The target was a DNA-binding protein, or possibly one domain of it.

Target sequence: MEIPEFSEIKQELSELKTMIAADKSSKDFDDLFPSLWYNDEECWKKKGGMAFSTYRSNRYYQCKGGIPDAKVGGRKVWSRDSVMEWVKLSDSELPEYHKKYKTGAKQR

Starting minibinder sequence: SEFSIARIFANGKIYYFVKDKETGERYLVVADKDTEDGIYKFRLPGNPDKEVTVRASKLSDENIQKVVKELLSS

Predicted structure:
């Protein structure tokens, strides 16, 4: 009966270590979104890249073009899933995003 | 530009969400601050042995395209 060569075992351990590291990085990012619902200021903080006043006045850069998933106490909120999808989008992906959700938001 | 890139700053890191415009493949690139001030280390989490070091003053969109391309090269 032959035992697997030492080099084969080391390769498998290295591949497993790489997979664990990749999974951890993805999980670390997901953990940055602990809430089920996000208001407009919270969405802006997660996305970054512009002043809040600019964000508020420009539907094109807002989560779902400013169309909320729900209202809580009369205030617009977006679900965790909506925010996590949206923060990962580059500006070049925004046209298709607004088409997908039929937001009507246009770049000014 | 070859890649669509979104960046998110959190917990002292920069997360780059990358899409190859031609293939549609997506990647996560993570940039951590080095112990040396003004230095960032970029890596793919799934390839821990390959790392690109960039000065904070050199984090232009053009340079990030080059960094991502370097990280994805075999």

Nothing was tested at the bench: all structures and changes in binding described here are computed predictions.

## Variant 1: A6G, N11F, Y15R

Combining A6G, N11F and Y15R gave a far poorer predicted binder than the starting design. Binder A6, in the first strand, had rested against target K88 and L89, while Y15, in the second, had lain against target F29. Loop residue N11 had only grazed target L32. The variant could not be placed reliably on the target. Removing a methyl group and putting a charge beside F29 may both have hurt, but the three effects could not be separated.

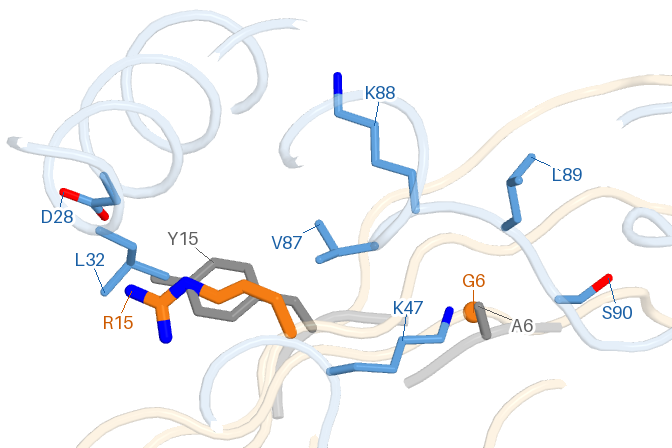
A6G and Y15R near target L32, K88 and L89, with old side chains in gray, new ones in orange and target residues in blue. Throughout, dashed lines are the polar contacts of just the one model drawn; the text goes by what most predictions agree on, which may be fewer bonds.

## Variant 2: N11D

With N11D alone, predicted affinity fell sharply, and no dependable binding position emerged. The original asparagine's faint contact with target L32 hardly explains so large a loss. One possibility is that the new negative charge was unwelcome near that leucine and the acidic target D28.

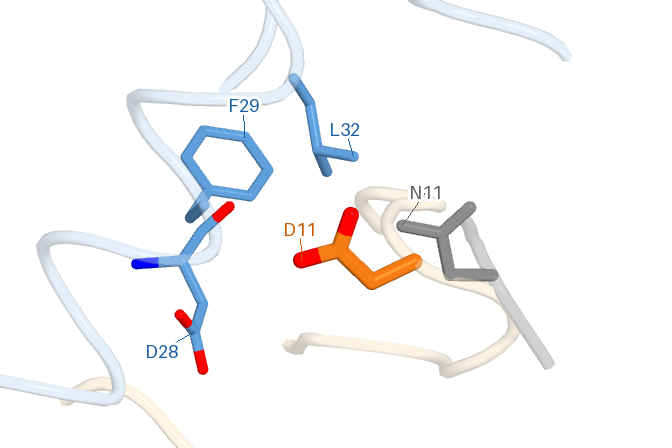
N11D laid onto the earlier design's pose, with target D28, F29 and L32.

## Variant 3: F9M, P45A

The pair F9M and P45A ranked higher and became the best design so far. Binder position 9, in the first strand, made no lasting contact with the target as either residue. Loop residue P45 had sat against target A22 and S25, whereas alanine kept the A22 contact and added a hydrogen bond between the two backbones. Unlike proline, alanine has a backbone NH to donate, which could explain the gain, although F9M may have contributed.

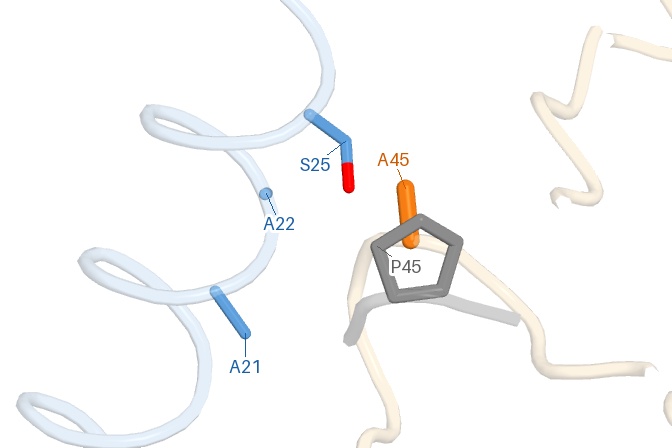
P45A beside target A21, A22 and S25.

## Variant 4: I5M, Y15L, F17L

Making I5M, Y15L and F17L together produced a much poorer predicted binder. Binder I5 had only brushed target S90, but the second strand's Y15 and F17 had both met target F29, with F17 also reaching target K88. After the mutations, the placement of the binder was uncertain. Leucine may have been a poor substitute for broad aromatic rings here, though no single mutation could be blamed.

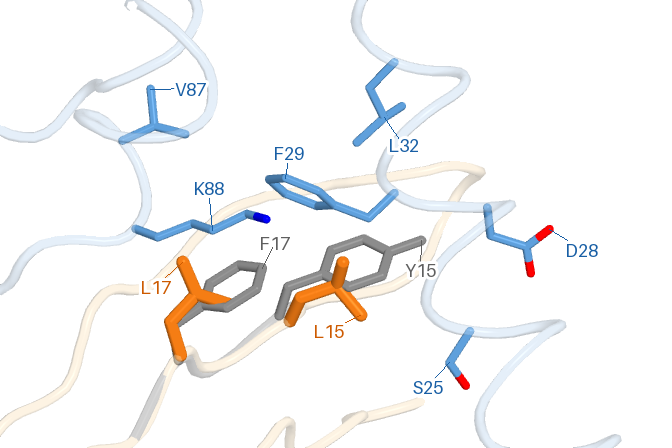
F17L and Y15L laid onto the earlier design's pose, near target F29, L32 and K88.

## Variant 5: F17E

F17E ranked far lower than the best design so far. Glutamate still lay against target K88 but gave up the phenylalanine's contact with target F29. The binder moved, its Y15 trading target F29 for L32, and the hydrogen bonds from binder S4 to target S92 and binder G46 to target T18 disappeared. New bonds to target K46 and S25 did not compensate. Position 17 apparently needed to cover F29 more than to offer the lysine an opposite charge.

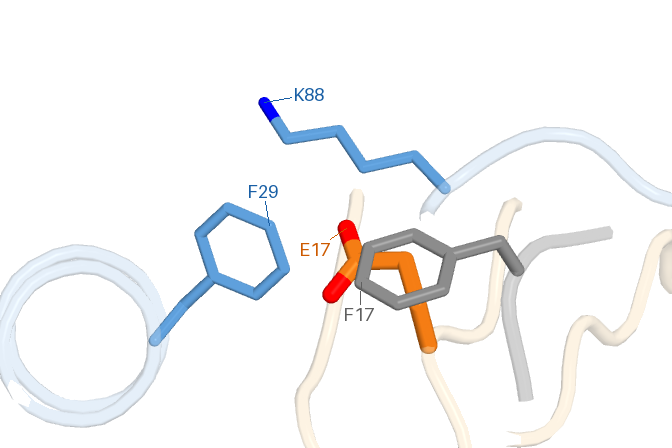
F17E with target F29 and K88.

## Variant 6: R7E

Predicted affinity fell with R7E. The arginine, in the binder's first strand, had been in marginal contact with target K47, and the glutamate found no steady partner. Binder A6 picked up a contact with target S90. These small differences did not explain the decline, but reversing the charge brought no salt bridge to the lysine.

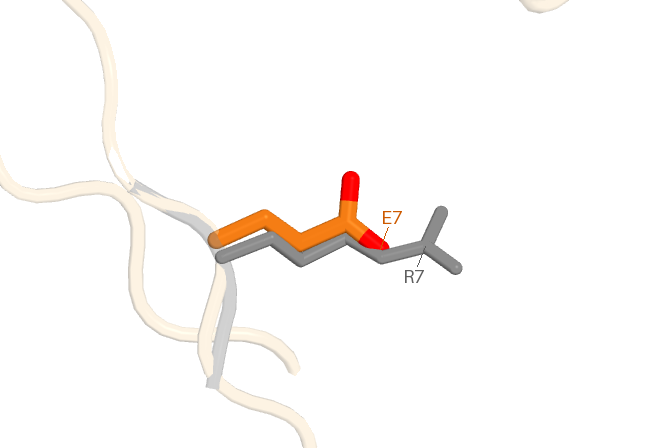
R7E, with no target residue near enough to be drawn.

## Variant 7: A45M

A45M left predicted affinity about level and was not kept. The loop lost its backbone hydrogen bond and side-chain contact with target A22, and methionine leaned on target D28 as the binder repositioned. Binder S4 switched its hydrogen bonding from target S92 to S90 and E93, and binder M9 formed a backbone bond with target K46. Meanwhile, binder Y15 left target F29, and binder R26 lost its salt bridge to target E93. Gains and losses seemed to cancel.

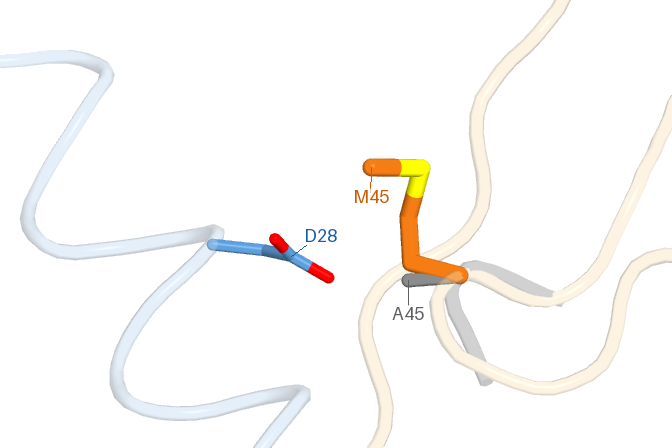
A45M beside target D28, with the old binder laid onto the new pose.

## Variant 8: I5A

I5A was a poorer predicted binder. Isoleucine and alanine both just skimmed target S90, but the neighboring binder S4 lost its hydrogen bond to target S92, while binder N11 settled against target L32. Branched side chains such as isoleucine favor strands, so I5 may have helped mainly by holding this stretch in shape.

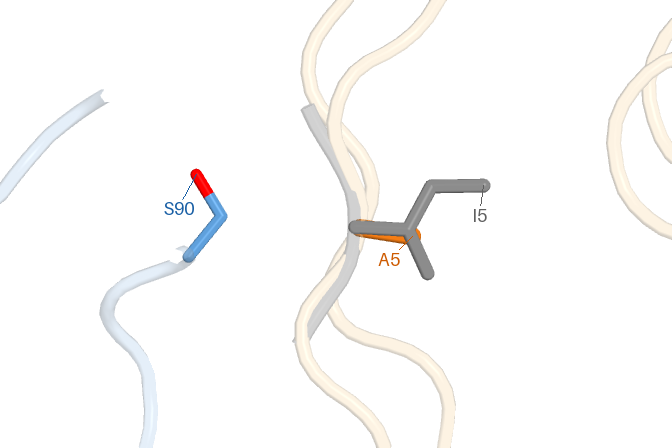
I5A next to target S90.

## Variant 9: R26P

R26P raised predicted affinity, and the variant took over as the best design so far. The arginine, in the binder's third strand, had formed a salt bridge with target E93, while proline had no consistent target contact. The binder settled differently: its S4 exchanged target S92 for hydrogen bonds to S90 and E93, and its M9 bonded backbone to backbone with target K46. Binder Y15 came away from target F29, and binder L28 from target S25.

The salt bridge was evidently dispensable. Because A45M had produced similar rearrangements without a gain, the new bonds alone did not explain the improvement.

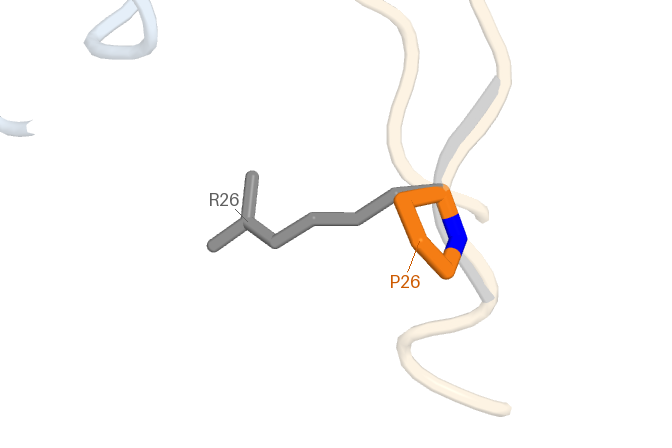
R26P, with the old binder laid onto the new pose and no target residue close enough to show.

## Variant 10: L28V

Shortening the third strand's leucine through L28V lowered predicted affinity. Binder L28 had spanned target D28 and F29, but valine reached only F29. Binder A45 also lost its contact with target D28. The smaller side chain probably left this part of the target helix less well covered.

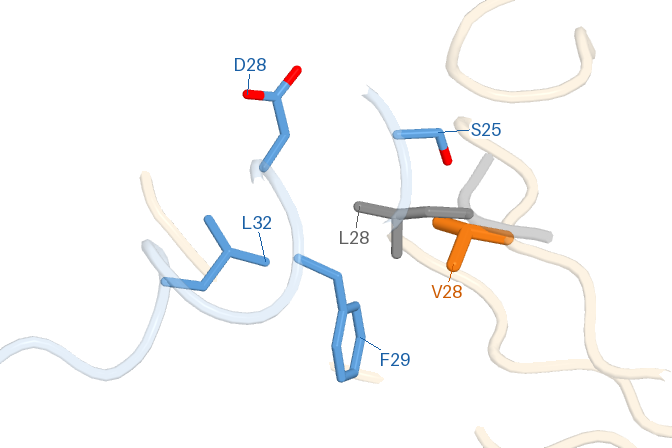
L28V facing target S25, D28, F29 and L32.

## Variant 11: F17Y, E25L, Y27F

Together, F17Y, E25L and Y27F made a better predicted binder, which became the best design so far. Binder Y17 preserved the ring's contacts with target F29 and K88. In the third strand, neither E25 nor Y27 had engaged the target consistently. Now L25 met target A22, and F27 lay across target T18, A21 and A22. Binder L28 also extended its contacts to target S25 and L32.

Alanines and a threonine methyl offer a low, largely nonpolar surface, which plausibly suited side chains lacking a charge or hydroxyl. None of the three mutations was tested alone.

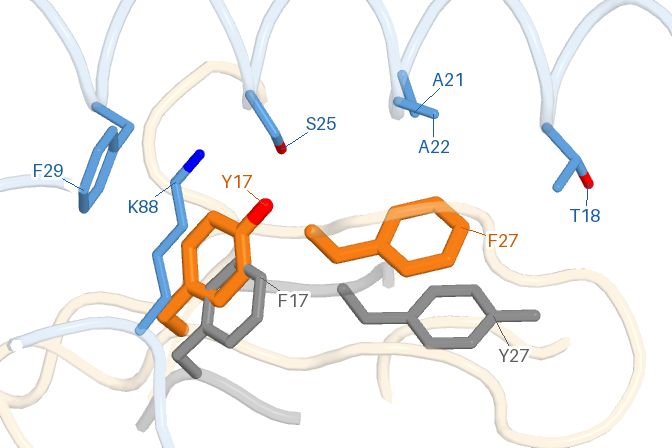
F17Y and Y27F with target T18, A21, A22, F29 and K88.

## Variant 12: D32E, K41R

D32E with K41R ranked about the same as the best design so far and was set aside. These binder positions, in the third and fourth strands, had no sustained target contact before or after. Both mutations preserved charge, consistent with their small combined effect.

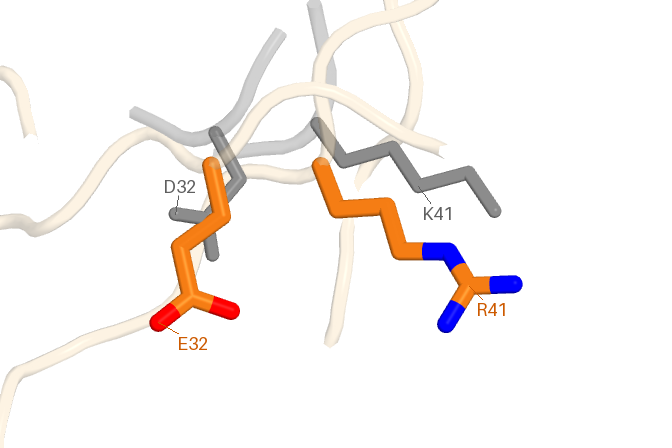
D32E and K41R, with no target residue within drawing range.

## Variant 13: M9D, Y17D, L28H

Predicted affinity dropped steeply when M9D, Y17D and L28H were introduced. Binder M9 had contacted and hydrogen-bonded to target K46, Y17 had covered target F29 and K88, and L28 had stretched along target S25, D28, F29 and L32. No credible complex was obtained for the variant. Putting polar groups at three nonpolar contacts probably undermined the interface. Y17D echoed F17E, but its share of the loss was unknown.

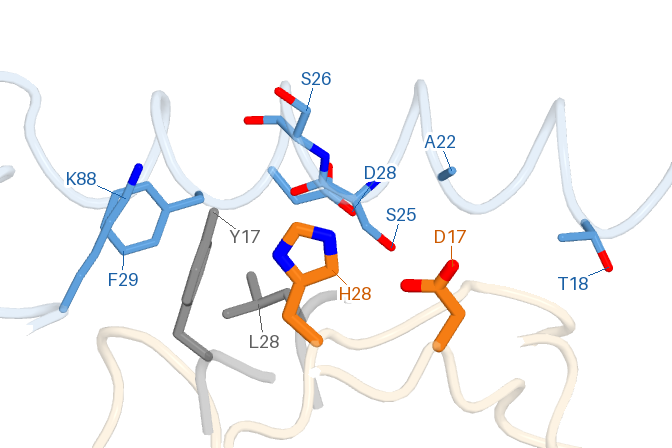
L28H and Y17D near target S25, D28, F29 and K88.

## Variant 14: A10G, F27L, A45Q

The combination of A10G, F27L and A45Q was neither a better nor a poorer predicted binder, and it was not carried forward. Glycine at binder position 10 weakened the contact with target L32, which binder L28 also left. Binder L27 retained target A21 and A22 but missed T18. In return, binder Q45 hydrogen-bonded to target D28, binder R7 bonded to the backbone of target K47, and binder L44 met target A21. These additions may have masked the cost of the smaller side chains.

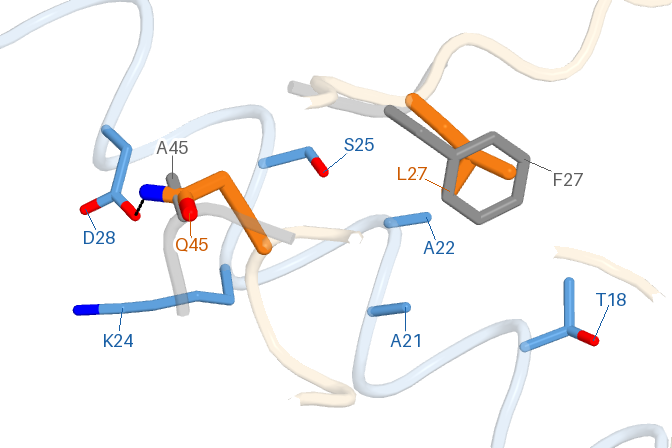
F27L and A45Q near target T18, A21, A22 and D28.

## Variant 15: P26M, F27T, A45N

The variant carrying P26M, F27T and A45N ranked lower. Binder M26 reached target S25 and F29, where proline had made only glancing contact with the helix, and binder N45 hydrogen-bonded to target D28. However, binder T27 abandoned target T18, A21 and A22 and merely brushed S25. Binder L25 lost target A22, and binder L28 lost target L32. Uncovering the alanine patch may have outweighed the additions, though F27T was not isolated.

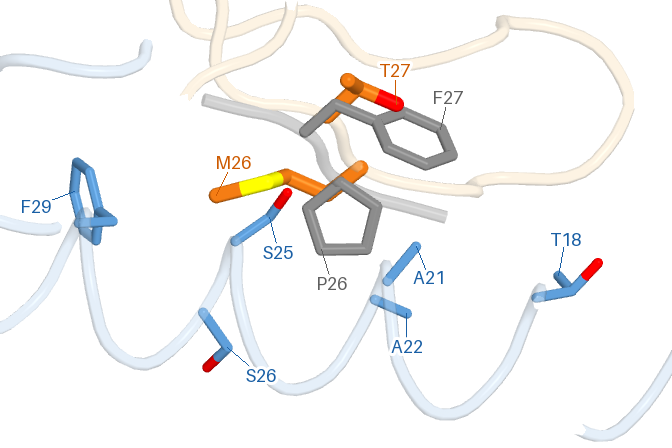
P26M and F27T along target T18, A21, A22, S25 and F29.

## Variant 16: V54I, K69R

Predicted affinity hardly moved with V54I and K69R, so the best design so far was retained. Position 54 in the binder's fifth strand and position 69 in its helix had no regular contact with the target in either design. Both mutations kept the character of the side chain.

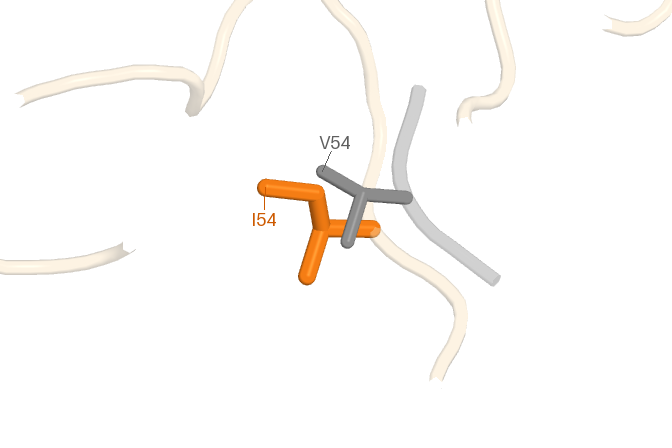
V54I, with no target residue close enough to appear.

## Variant 17: I5L, I8L, L28M

I5L, I8L and L28M yielded a poorer predicted binder. Binder position 5 remained at the fringe of target S90, and M28 reproduced the leucine's contacts. Binder I8 had fitted against target F29 and V87, but L8 touched these and its other neighbors only lightly. Binder M9 lost its side-chain contact with target K46, and binder L25 left target A22. Binder L71 and L72 gained contacts with target K17 and T18, respectively, but binder K50 also approached the like charge of K17. A looser fit at position 8 was one plausible cause among several.

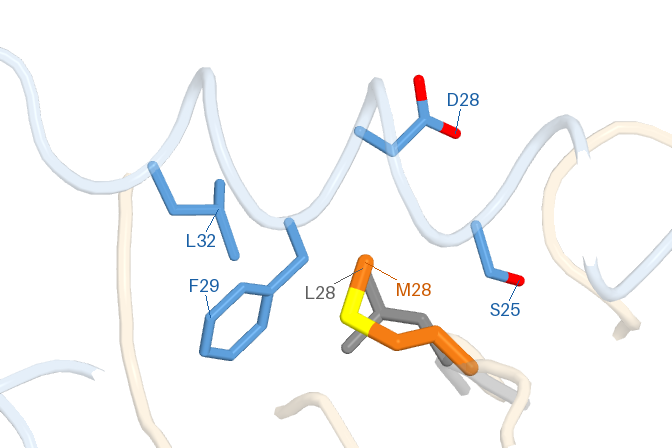
L28M against target S25, D28, F29 and L32.

## The final design and its interface

Variant 11 was the best overall and a far better predicted binder than the starting design, with a confidently modelled interface. It carried F9M, F17Y, E25L, R26P, Y27F and P45A.

Final sequence: SEFSIARIMANGKIYYYVKDKETGLPFLVVADKDTEDGIYKFRLAGNPDKEVTVRASKLSDENIQKVVKELLSS

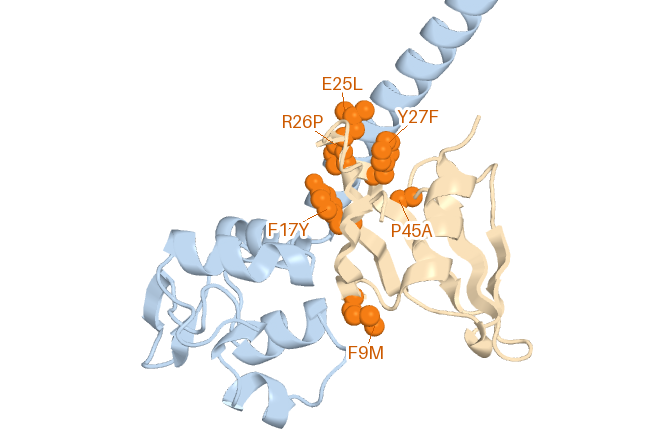
The final complex, with the target in pale blue, the binder in pale orange and side chains that differ from the start as orange spheres.

The predictions favored a strand surface that covered target F29 and its neighbors with well-fitted, largely nonpolar side chains. That meant isoleucine at binder position 8 against target F29 and V87, an aromatic ring at 17 against F29 and K88, and leucine rather than valine at 28 along S25, D28, F29 and L32. Binder A6 rested on target K88 and L89, while A10 and Y15 met L32. Nonpolar residues at binder positions 25 and 27 extended the interface over target T18, A21 and A22, with proline favored over arginine between them.

Polar contacts bordered this surface. Binder S4 hydrogen-bonded to target S90 and E93, and binder K19 formed a salt bridge with E93. Backbone atoms took part in the bonds from binder R7, M9 and L28 to target K47, K46 and S25, respectively. Binder position 45 appeared tolerant, as did positions away from the interface when changed conservatively.

The predictions argued against acidic residues at binder positions 7, 11 and 17, even where a target lysine was nearby, and against shrinking I5 or L28. Less certainly, since the mutations came in groups, they discouraged replacing I8 or Y15, or putting a small polar residue at 27.